User: The target is the twitching motility protein PilT from Bacillota, possibly just one domain of it.

Target sequence: MVRLIMGTKGSGKTKQLIELINNAAKDEPGHVVCIEANRNMTYDIHYHIRLIDAQEYKLDNYDLYRGFISGLYAGNYDISHVFIDNLLKTVGQGINGETEAFLNWLDAFGERNGIKFTVTISADVSAATEGMQKFL

Starting binder: GKKEKIEEIKREIEELEEEAKVYWKAQEKLALKYGLVNYMLKENGGSSEKLKKLRDNIFEMQFKLQKKEREVEREIREYERLLKELEQ

Modelled complex:
């Protein structure tokens, strides 16, 4: 399952995300991982959450990002929820067909492995393509 | 007394949490290497025996590291349970 949260700066998206992350840490049976585009959430996030700085690993294309997620799961089968903050900033691209393909890949990967994904994109909802609508 | 024991247990938990952070950071780095190897395999049409063996080695290291993480997590849970009993 993939949940997509879209909104421009100032829309309350970050506050909403932090609440969802902390609730997942309390409610989820497995490990919760958060991949962020920059290091801004350390003091607002429950200490049991596995916080990853995407900039440290230069996850700047979707092939590498998919490989990284596969590698995280290979190293920890107890992951139950992955939050991906500010996807487009991390990959350095605008919304395109590869964005849709990535979200579809996450959905399939999560279905096979029992992982929920919550993804944020810093753009107005009107920027979502037709293929992205099912994740909103 | 009991207050000193509670403080000692909290220190033990903090040390275990620092150890877990080390293991988790290592997992992040292995996950990146795993992703890079898979990317290279795609570029080579999936046929390099050296890259396949490297991926298997990465996976084996990840498996050993996950076992250490689980051991640390079990110890933390045991100390947290004891702490709960002492603070009743």
């Amino acid at each position: 399952m993939v949940r997509l949260i879209m909104g421009t700066k100032g829309s309350g998206k970050t506050k909403q995300l932090i609440e969802l992350i902390n609730n997942a840490a309390k409610d989820e049976p497995g490990h919760v991982v958060c991949i962020e585009a920059n290091r801004n959430m350390t003091y607002d996030i429950h200490y049991h959450i596995r916080l990853i700085d995407a900039q440290e690993y230069k996850l700047d294309n979707y092939d590498l990002y998919r490989g990284f997620i596969s590698g995280l799961y290979a190293g920890n089968y107890d992951i139950s929820h992955v939050f991906i903050d500010n996807l487009l900033k991390t990959v350095g691209q605008g919304i395109n067909g590869e964005t849709e393909a990535f979200l579809n890949w996450l959905d399939a990967f999560g279905e096979r492995n029992g992982i929920k994904f919550t993804v944020t994109i810093s753009a107005d909802v009107s920027a979502a393509t037709e293929g992205m609508q099912k994740f909103l | 007394g009991k207050k000193e024991k509670i403080e000692e247990i909290k220190r033990e938990i903090e040390e275990l949490e620092e150890e877990a952070k080390v293991y988790w950071k290592a997992q992040e780095k292995l996950a990146l290497k795993y992703g890079l190897v898979n990317y290279m395999l795609k570029e080579n049409g999936g046929s390099s025996e050296k890259l396949k063996k490297l991926r298997d080695n990465i996976f084996e290291m990840q498996f050993k590291l996950q076992k250490k993480e689980r051991e640390v997590e079990r110890e933390i849970r045991e100390y947290e349970r004891l702490l709960k009993e002492l603070e009743q």

Every structure and binding effect here is a computed prediction, presumably a reasonable guess, and none is measured.

Binder K29 grazes target Y57, while binder E73 hydrogen-bonds to target H31 and forms a salt bridge with R50. If K29->F and E73->T were made, would binding suffer?

Expert: Yes, predicted binding would suffer badly, so the starting binder remains the working design. F29 rests against target Y57, but T73 only brushes R50, and contacts with L72, L64 and D63 disappear elsewhere. Threonine is probably too short to replace glutamate, though either mutation could be responsible.

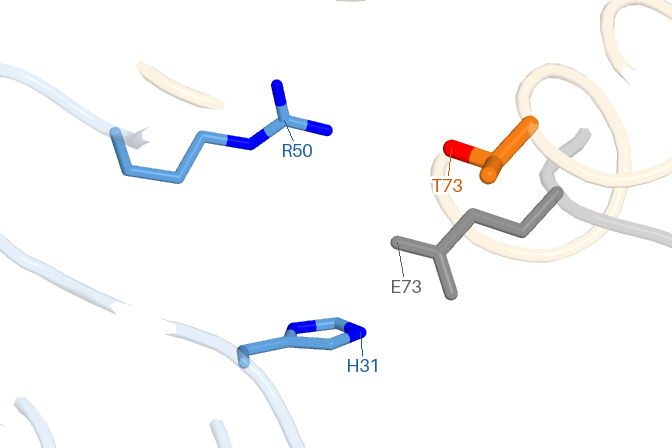
E73->T near target H31 and R50, with the old side chain gray, the new one orange and target residues blue. Here and below, any dashes link polar atoms that lie close in one sampled model; a bond that most other predictions lack is treated as absent in the text.

User: Binder Q27 lies against target G75 and hydrogen-bonds to its backbone, and binder Y39 touches target D63. Would I regret ordering Q27->E with Y39->A?

Expert: Not really; predicted binding is about the same, and neither is kept. E27 pairs with target R50, A39 loses contact, and binder W24 loses several partners. The new salt bridge may offset those losses.

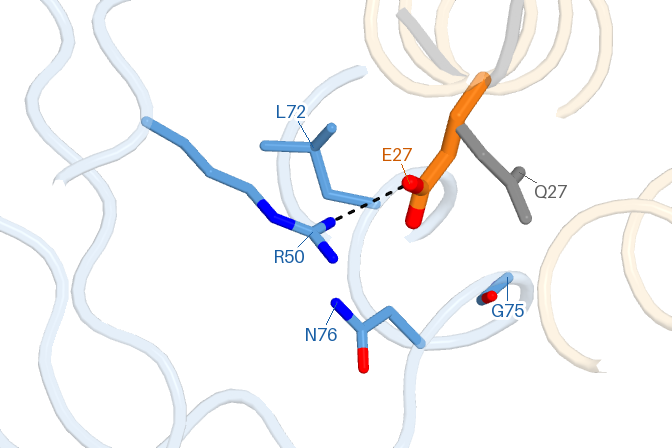
Q27->E with target R50, L72, G75 and N76.

User: Binder K42 forms a salt bridge with target D63 but sits near the like-charged R66. Binder F63 has no steady contact. Do K42->R and F63->Q undermine the working design?

Expert: No, they build on it in the prediction, and both carry forward. R42 only skims target D63 here, but binder Q63 and Q66 gain hydrogen bonds to the backbone of target A74 and Y77, respectively. Glutamine's amide may suit this exposed backbone, which phenylalanine cannot hydrogen-bond to.

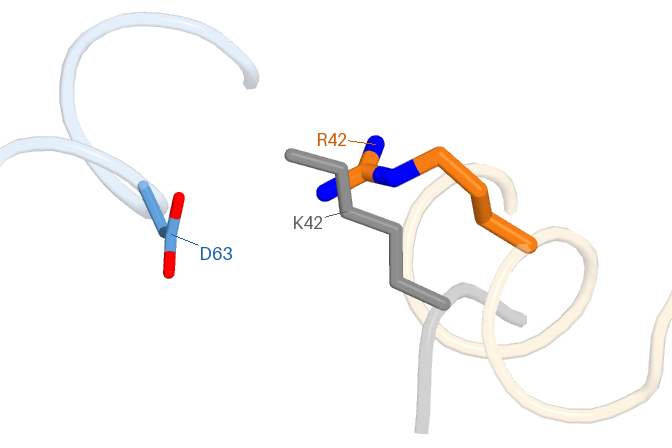
K42->R beside target D63.

User: Binder Q27 holds target G75, and binder G35 lightly touches target G67. Is binding impaired by Q27->M and G35->L?

Expert: Yes, severely in the prediction, so both are dropped. No reliable bound arrangement emerges. Methionine lacks the hydrogen-bonding amide, and leucine may be too bulky so close to the target's helix.

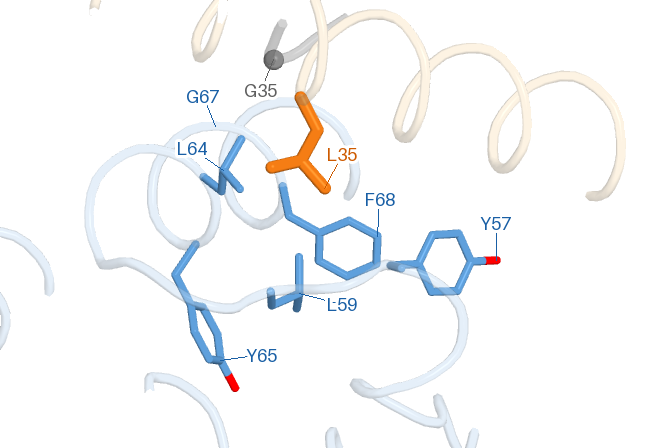
G35->L with target Y57, L59, L64, Y65, G67 and F68.

User: Binder F59 leans on target A74 and Y77, binder R70 pairs with target D78, and binder E80 grazes target Y47. With F59->M, R70->S and E80->S, would binding suffer?

Expert: Yes, a large loss is predicted, and none is kept. M59 hardly reaches its partners, neither serine holds a contact, and binder E73 loses its bond to target H31. The binder's second helix seems to loosen at several points.

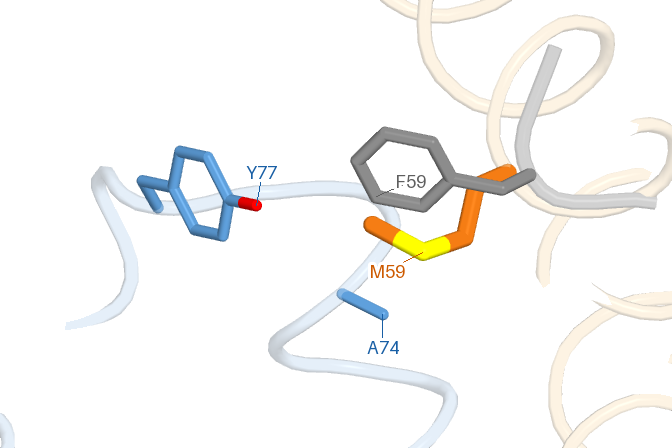
F59->M next to target A74 and Y77.

User: Binder E28 touches target I52 and hydrogen-bonds to Y57, close to the negative E56. Binder Y39 and I76 touch target D63 and Y47, respectively. Would I regret ordering E28->Q, Y39->I and I76->L?

Expert: No, predicted binding improves, and all three join the working design. Q28 keeps the contacts without the charge, I39 additionally reaches target L64, and L76 loses contact. Less repulsion and better hydrophobic packing are plausible reasons, even though binder E73 loses its salt bridge to target R50.

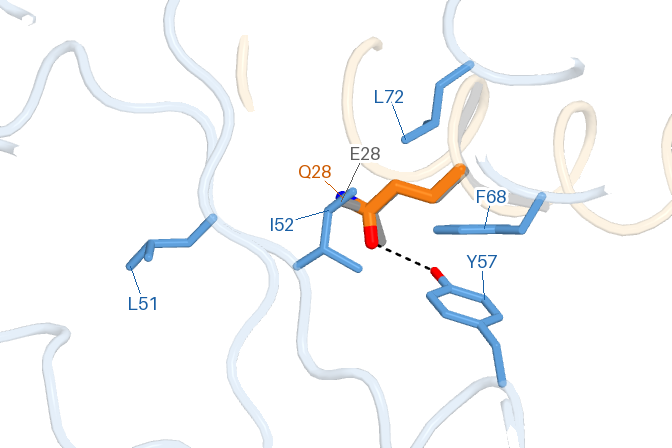
E28->Q among target L51, I52, Y57, F68 and L72.

User: Binder R42 now forms a salt bridge with target D63. Binder Q66 touches target N76 and hydrogen-bonds to the backbone of G75 and Y77. Do R42->Q and Q66->E undermine that?

Expert: Yes, predicted binding weakens, so neither stays. Q42 loses contact, and E66 sits near the negative target D78. Glutamate cannot donate hydrogen bonds to backbone carbonyls, and salt bridges gained at target R50 apparently don't compensate.

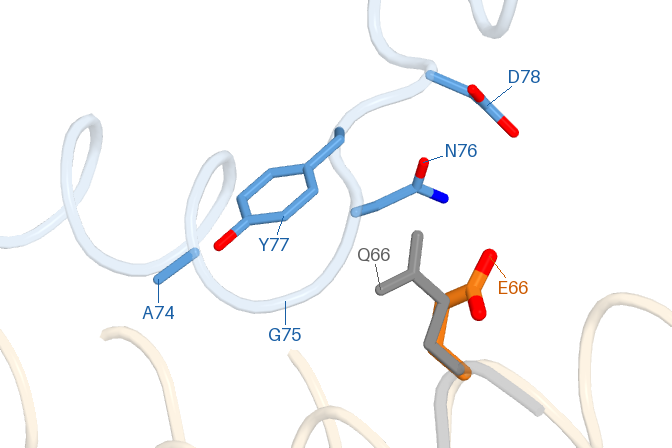
Q66->E by target A74, G75, N76, Y77 and D78.

User: Binder Q27 and Q63 hydrogen-bond to the backbone of target G75 and A74, respectively. Is binding impaired by Q27->N and Q63->F?

Expert: Yes, it's predicted to be impaired, and both are discarded. N27 preserves its contacts, but F63 makes no lasting ones, and binder Q66 loses its bond to target Y77. That reverses the earlier gains, pointing toward position 63 without isolating it.

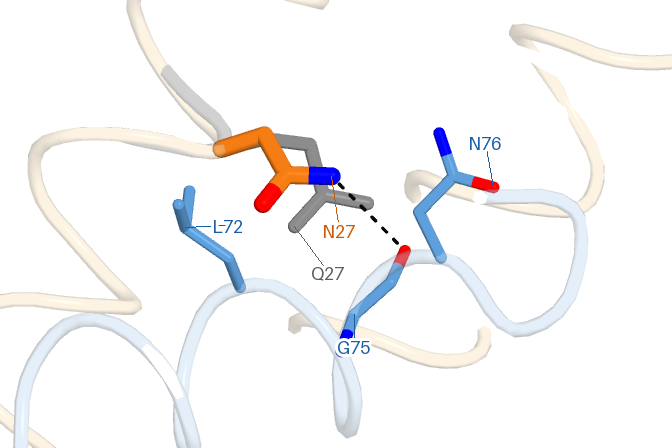
Q27->N near target L72, G75 and N76.

User: Binder Y34 covers target S70, G71 and A74, and binder I39 touches target D63 and L64. Binder Q62 hydrogen-bonds to target G71's backbone and touches A74 and G75. With Y34->H, I39->S and Q62->D, would binding suffer?

Expert: Yes, predicted binding would fall sharply, so the working design stands. The complex has no dependable placement. Smaller side chains may leave the target's helix poorly covered, and aspartate cannot donate a hydrogen bond as glutamine does.

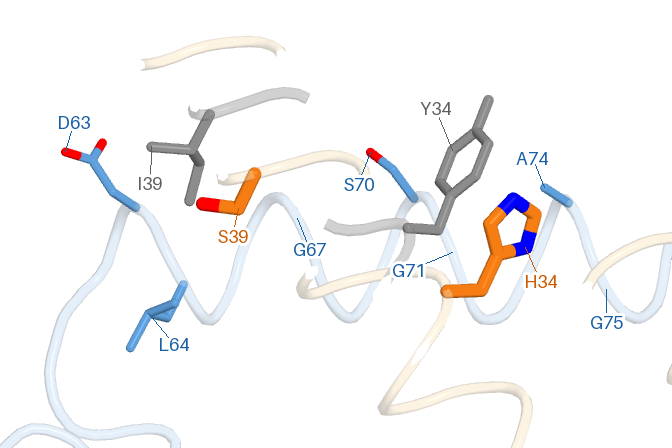
Y34->H and I39->S with target D63, L64, G67, S70, G71, A74 and G75.

User: Binder K25 pairs with target E56, binder A31 nestles against target F68, G71 and L72, and binder Q62 bonds to target G71. Would I regret ordering K25->W, A31->W and Q62->S?

Expert: Probably; predicted binding gets much worse, and none is kept. The binder finds no convincing position. Tryptophan likely overfills alanine's snug site, but the other mutations also remove polar partners, so the cause is unclear.

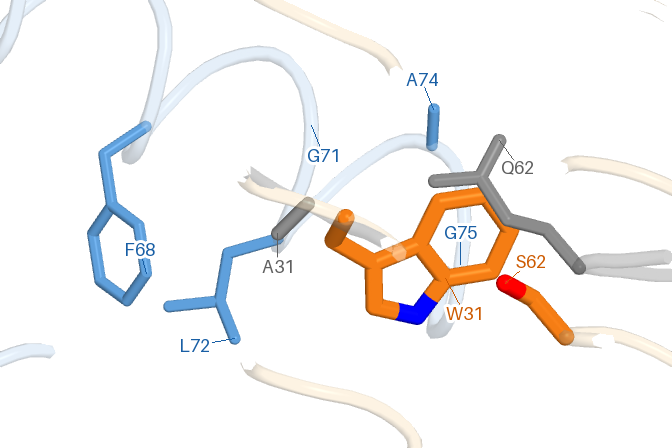
A31->W and Q62->S with target F68, G71, L72, A74 and G75.

User: Binder W24 touches target V33, R50, I52 and L72 and hydrogen-bonds to L51's backbone. Binder G35 brushes target G67 and F68. Do W24->F and G35->A undermine the working design?

Expert: No, they're predicted to build on it, and both carry forward. F24 retains only target R50 and I52, A35 settles against G67, and binder Q63 gains a hydrogen bond to target Y77. Alanine may fill a gap too small for leucine and steady the binder's helix. The contacts alone don't show whether F24 helps.

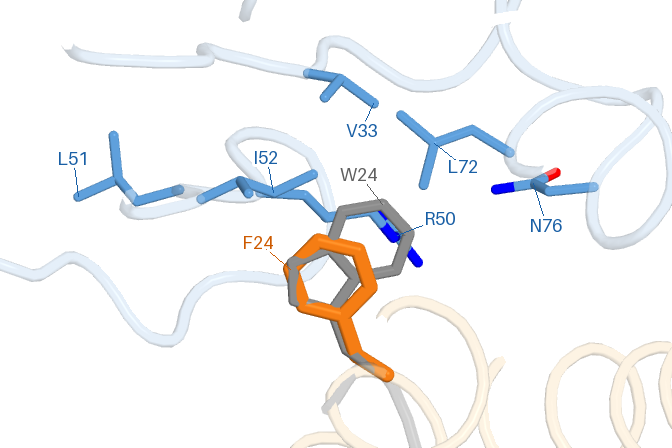
W24->F among target V33, R50, L51, I52, L72 and N76.

User: Binder K25 still pairs with target E56, binder Y34 covers target S70, G71 and A74, and binder R77 has no steady partner. Is binding impaired by K25->W, Y34->T and R77->D?

Expert: Yes, heavily in the prediction, and all are dropped. No trustworthy complex emerges. Losing the salt bridge or tyrosine's broad ring could each explain it.

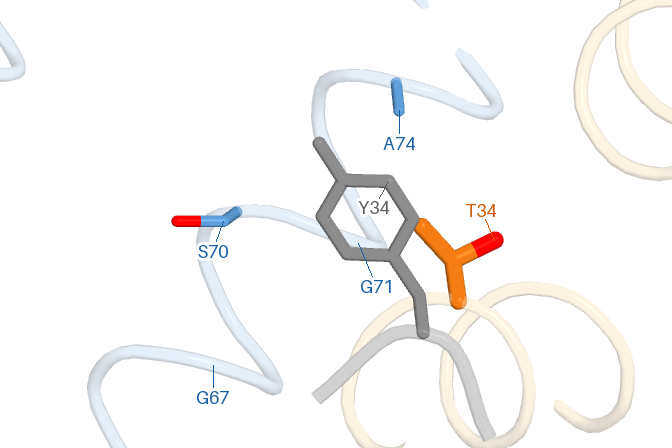
Y34->T facing target G67, S70, G71 and A74.

User: Binder Q28 touches target I52 and hydrogen-bonds to Y57, while binder Y34 lies across the target's helix. If Q28->V and Y34->L were made, would binding suffer?

Expert: Yes, predicted binding would decline, so neither stays. V28 adds target F68 but loses the hydrogen bond, and L34 only skims G71 and A74. Like histidine and threonine, leucine probably covers this flat patch less well than tyrosine.

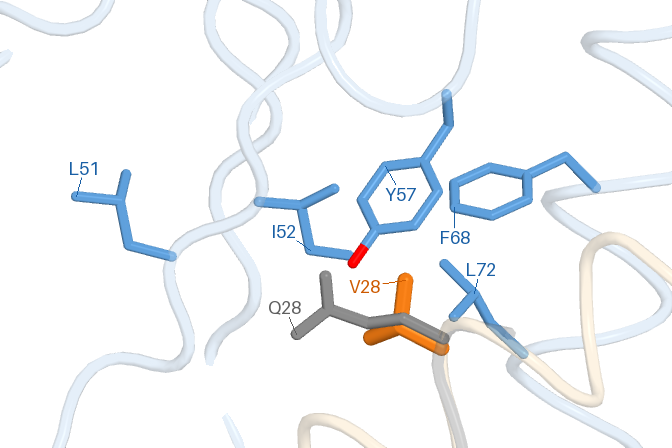
Q28->V among target L51, I52, Y57, F68 and L72.

User: Binder Q66 touches target G75 and N76 and hydrogen-bonds to Y77's backbone. Binder E73 bonds to target H31, near the like-charged D78. Would I regret ordering Q66->H and E73->S?

Expert: Probably; a steep drop is predicted, and both are discarded. H66 keeps the packing without the hydrogen bond, S73 just grazes target R50, and binder Q63 loses its bond to target Y77. As with threonine, a short residue at 73 apparently cannot reach target H31.

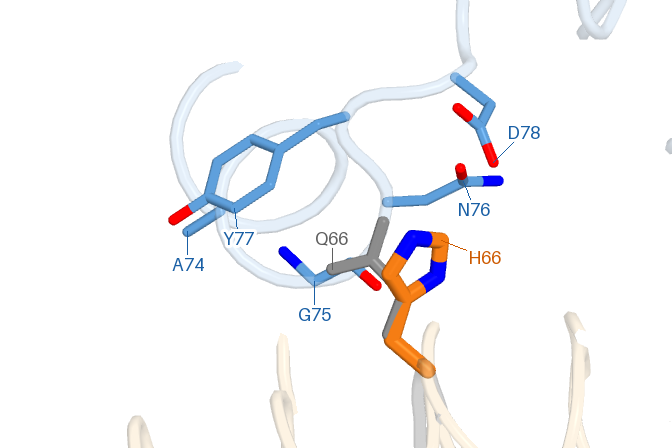
Q66->H by target A74, G75, N76, Y77 and D78.

User: Binder L36 touches target L64, binder R42 pairs with target D63, and binder Q62 bonds to target G71's backbone. Do L36->Y, R42->I and Q62->E undermine the working design?

Expert: Yes, drastically in the prediction, so none stays. The binder cannot be placed with any certainty. Every replacement of Q62 shares this result, suggesting its long, neutral amide matters, though other mutations always accompany it.

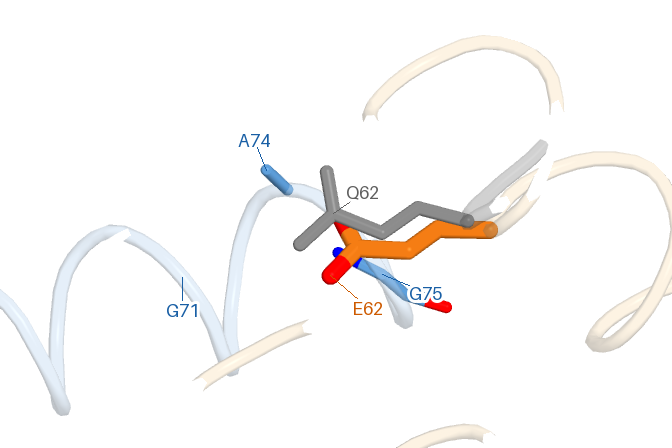
Q62->E near target G71, A74 and G75.

User: Binder F24 rests on target R50 and I52, and binder Q63 hydrogen-bonds to target A74 and Y77. Is binding impaired by F24->W and Q63->L?

Expert: Yes, greatly in the prediction, and neither is kept. The binder shifts, W24 meets target E56, L63 has no stable partner, and contacts with target A74, G75 and N76 vanish. Earlier designs accommodate W24, so losing Q63's hydrogen bonds seems the likelier cause.

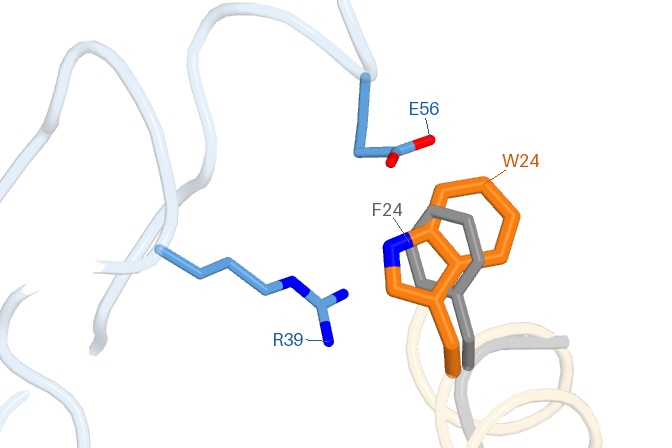
F24->W with target R39 and E56, the earlier binder overlaid on the new model.

User: Which design comes out best, and what does this target want?

Expert: The best carries W24->F, E28->Q, G35->A, Y39->I, K42->R, F63->Q and I76->L. It has a confidently modelled interface and is predicted to bind far better than the start.

Final binder: GKKEKIEEIKREIEELEEEAKVYFKAQQKLALKYALVNIMLRENGGSSEKLKKLRDNIFEMQQKLQKKEREVERELREYERLLKELEQ

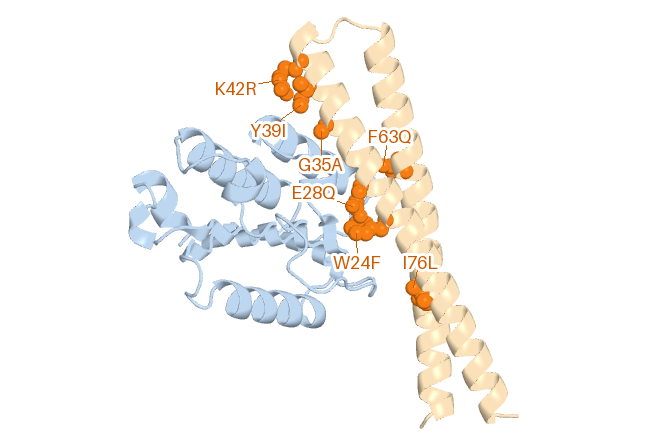
The final complex, with the target pale blue, the binder pale orange and side chains that differ from the start as orange spheres.

The predictions favor a close fit to the target's helix from D63 to G75. On the binder, that means small alanines at 31 and 35, hydrophobic L32, L36 and I39 around target L64, and a broad tyrosine at 34. Aromatic residues at binder 24 and 59 cover target I52 and A74, respectively.

They also favor binder glutamines at 27, 62, 63 and 66, hydrogen-bonding to the target's backbone from G71 to Y77, and at 28, bonding to target Y57 without repelling E56. Around the edges, binder K25, R42 and R70 pair with target E56, D63 and D78, while binder E73 reaches target H31.

They disfavor bulk at binder 31 or 35, acidic residues at 62 or 66, hydrophobic ones at 63, and shorter side chains at 34 or 73. Because every step combines mutations, each of these preferences is an inference.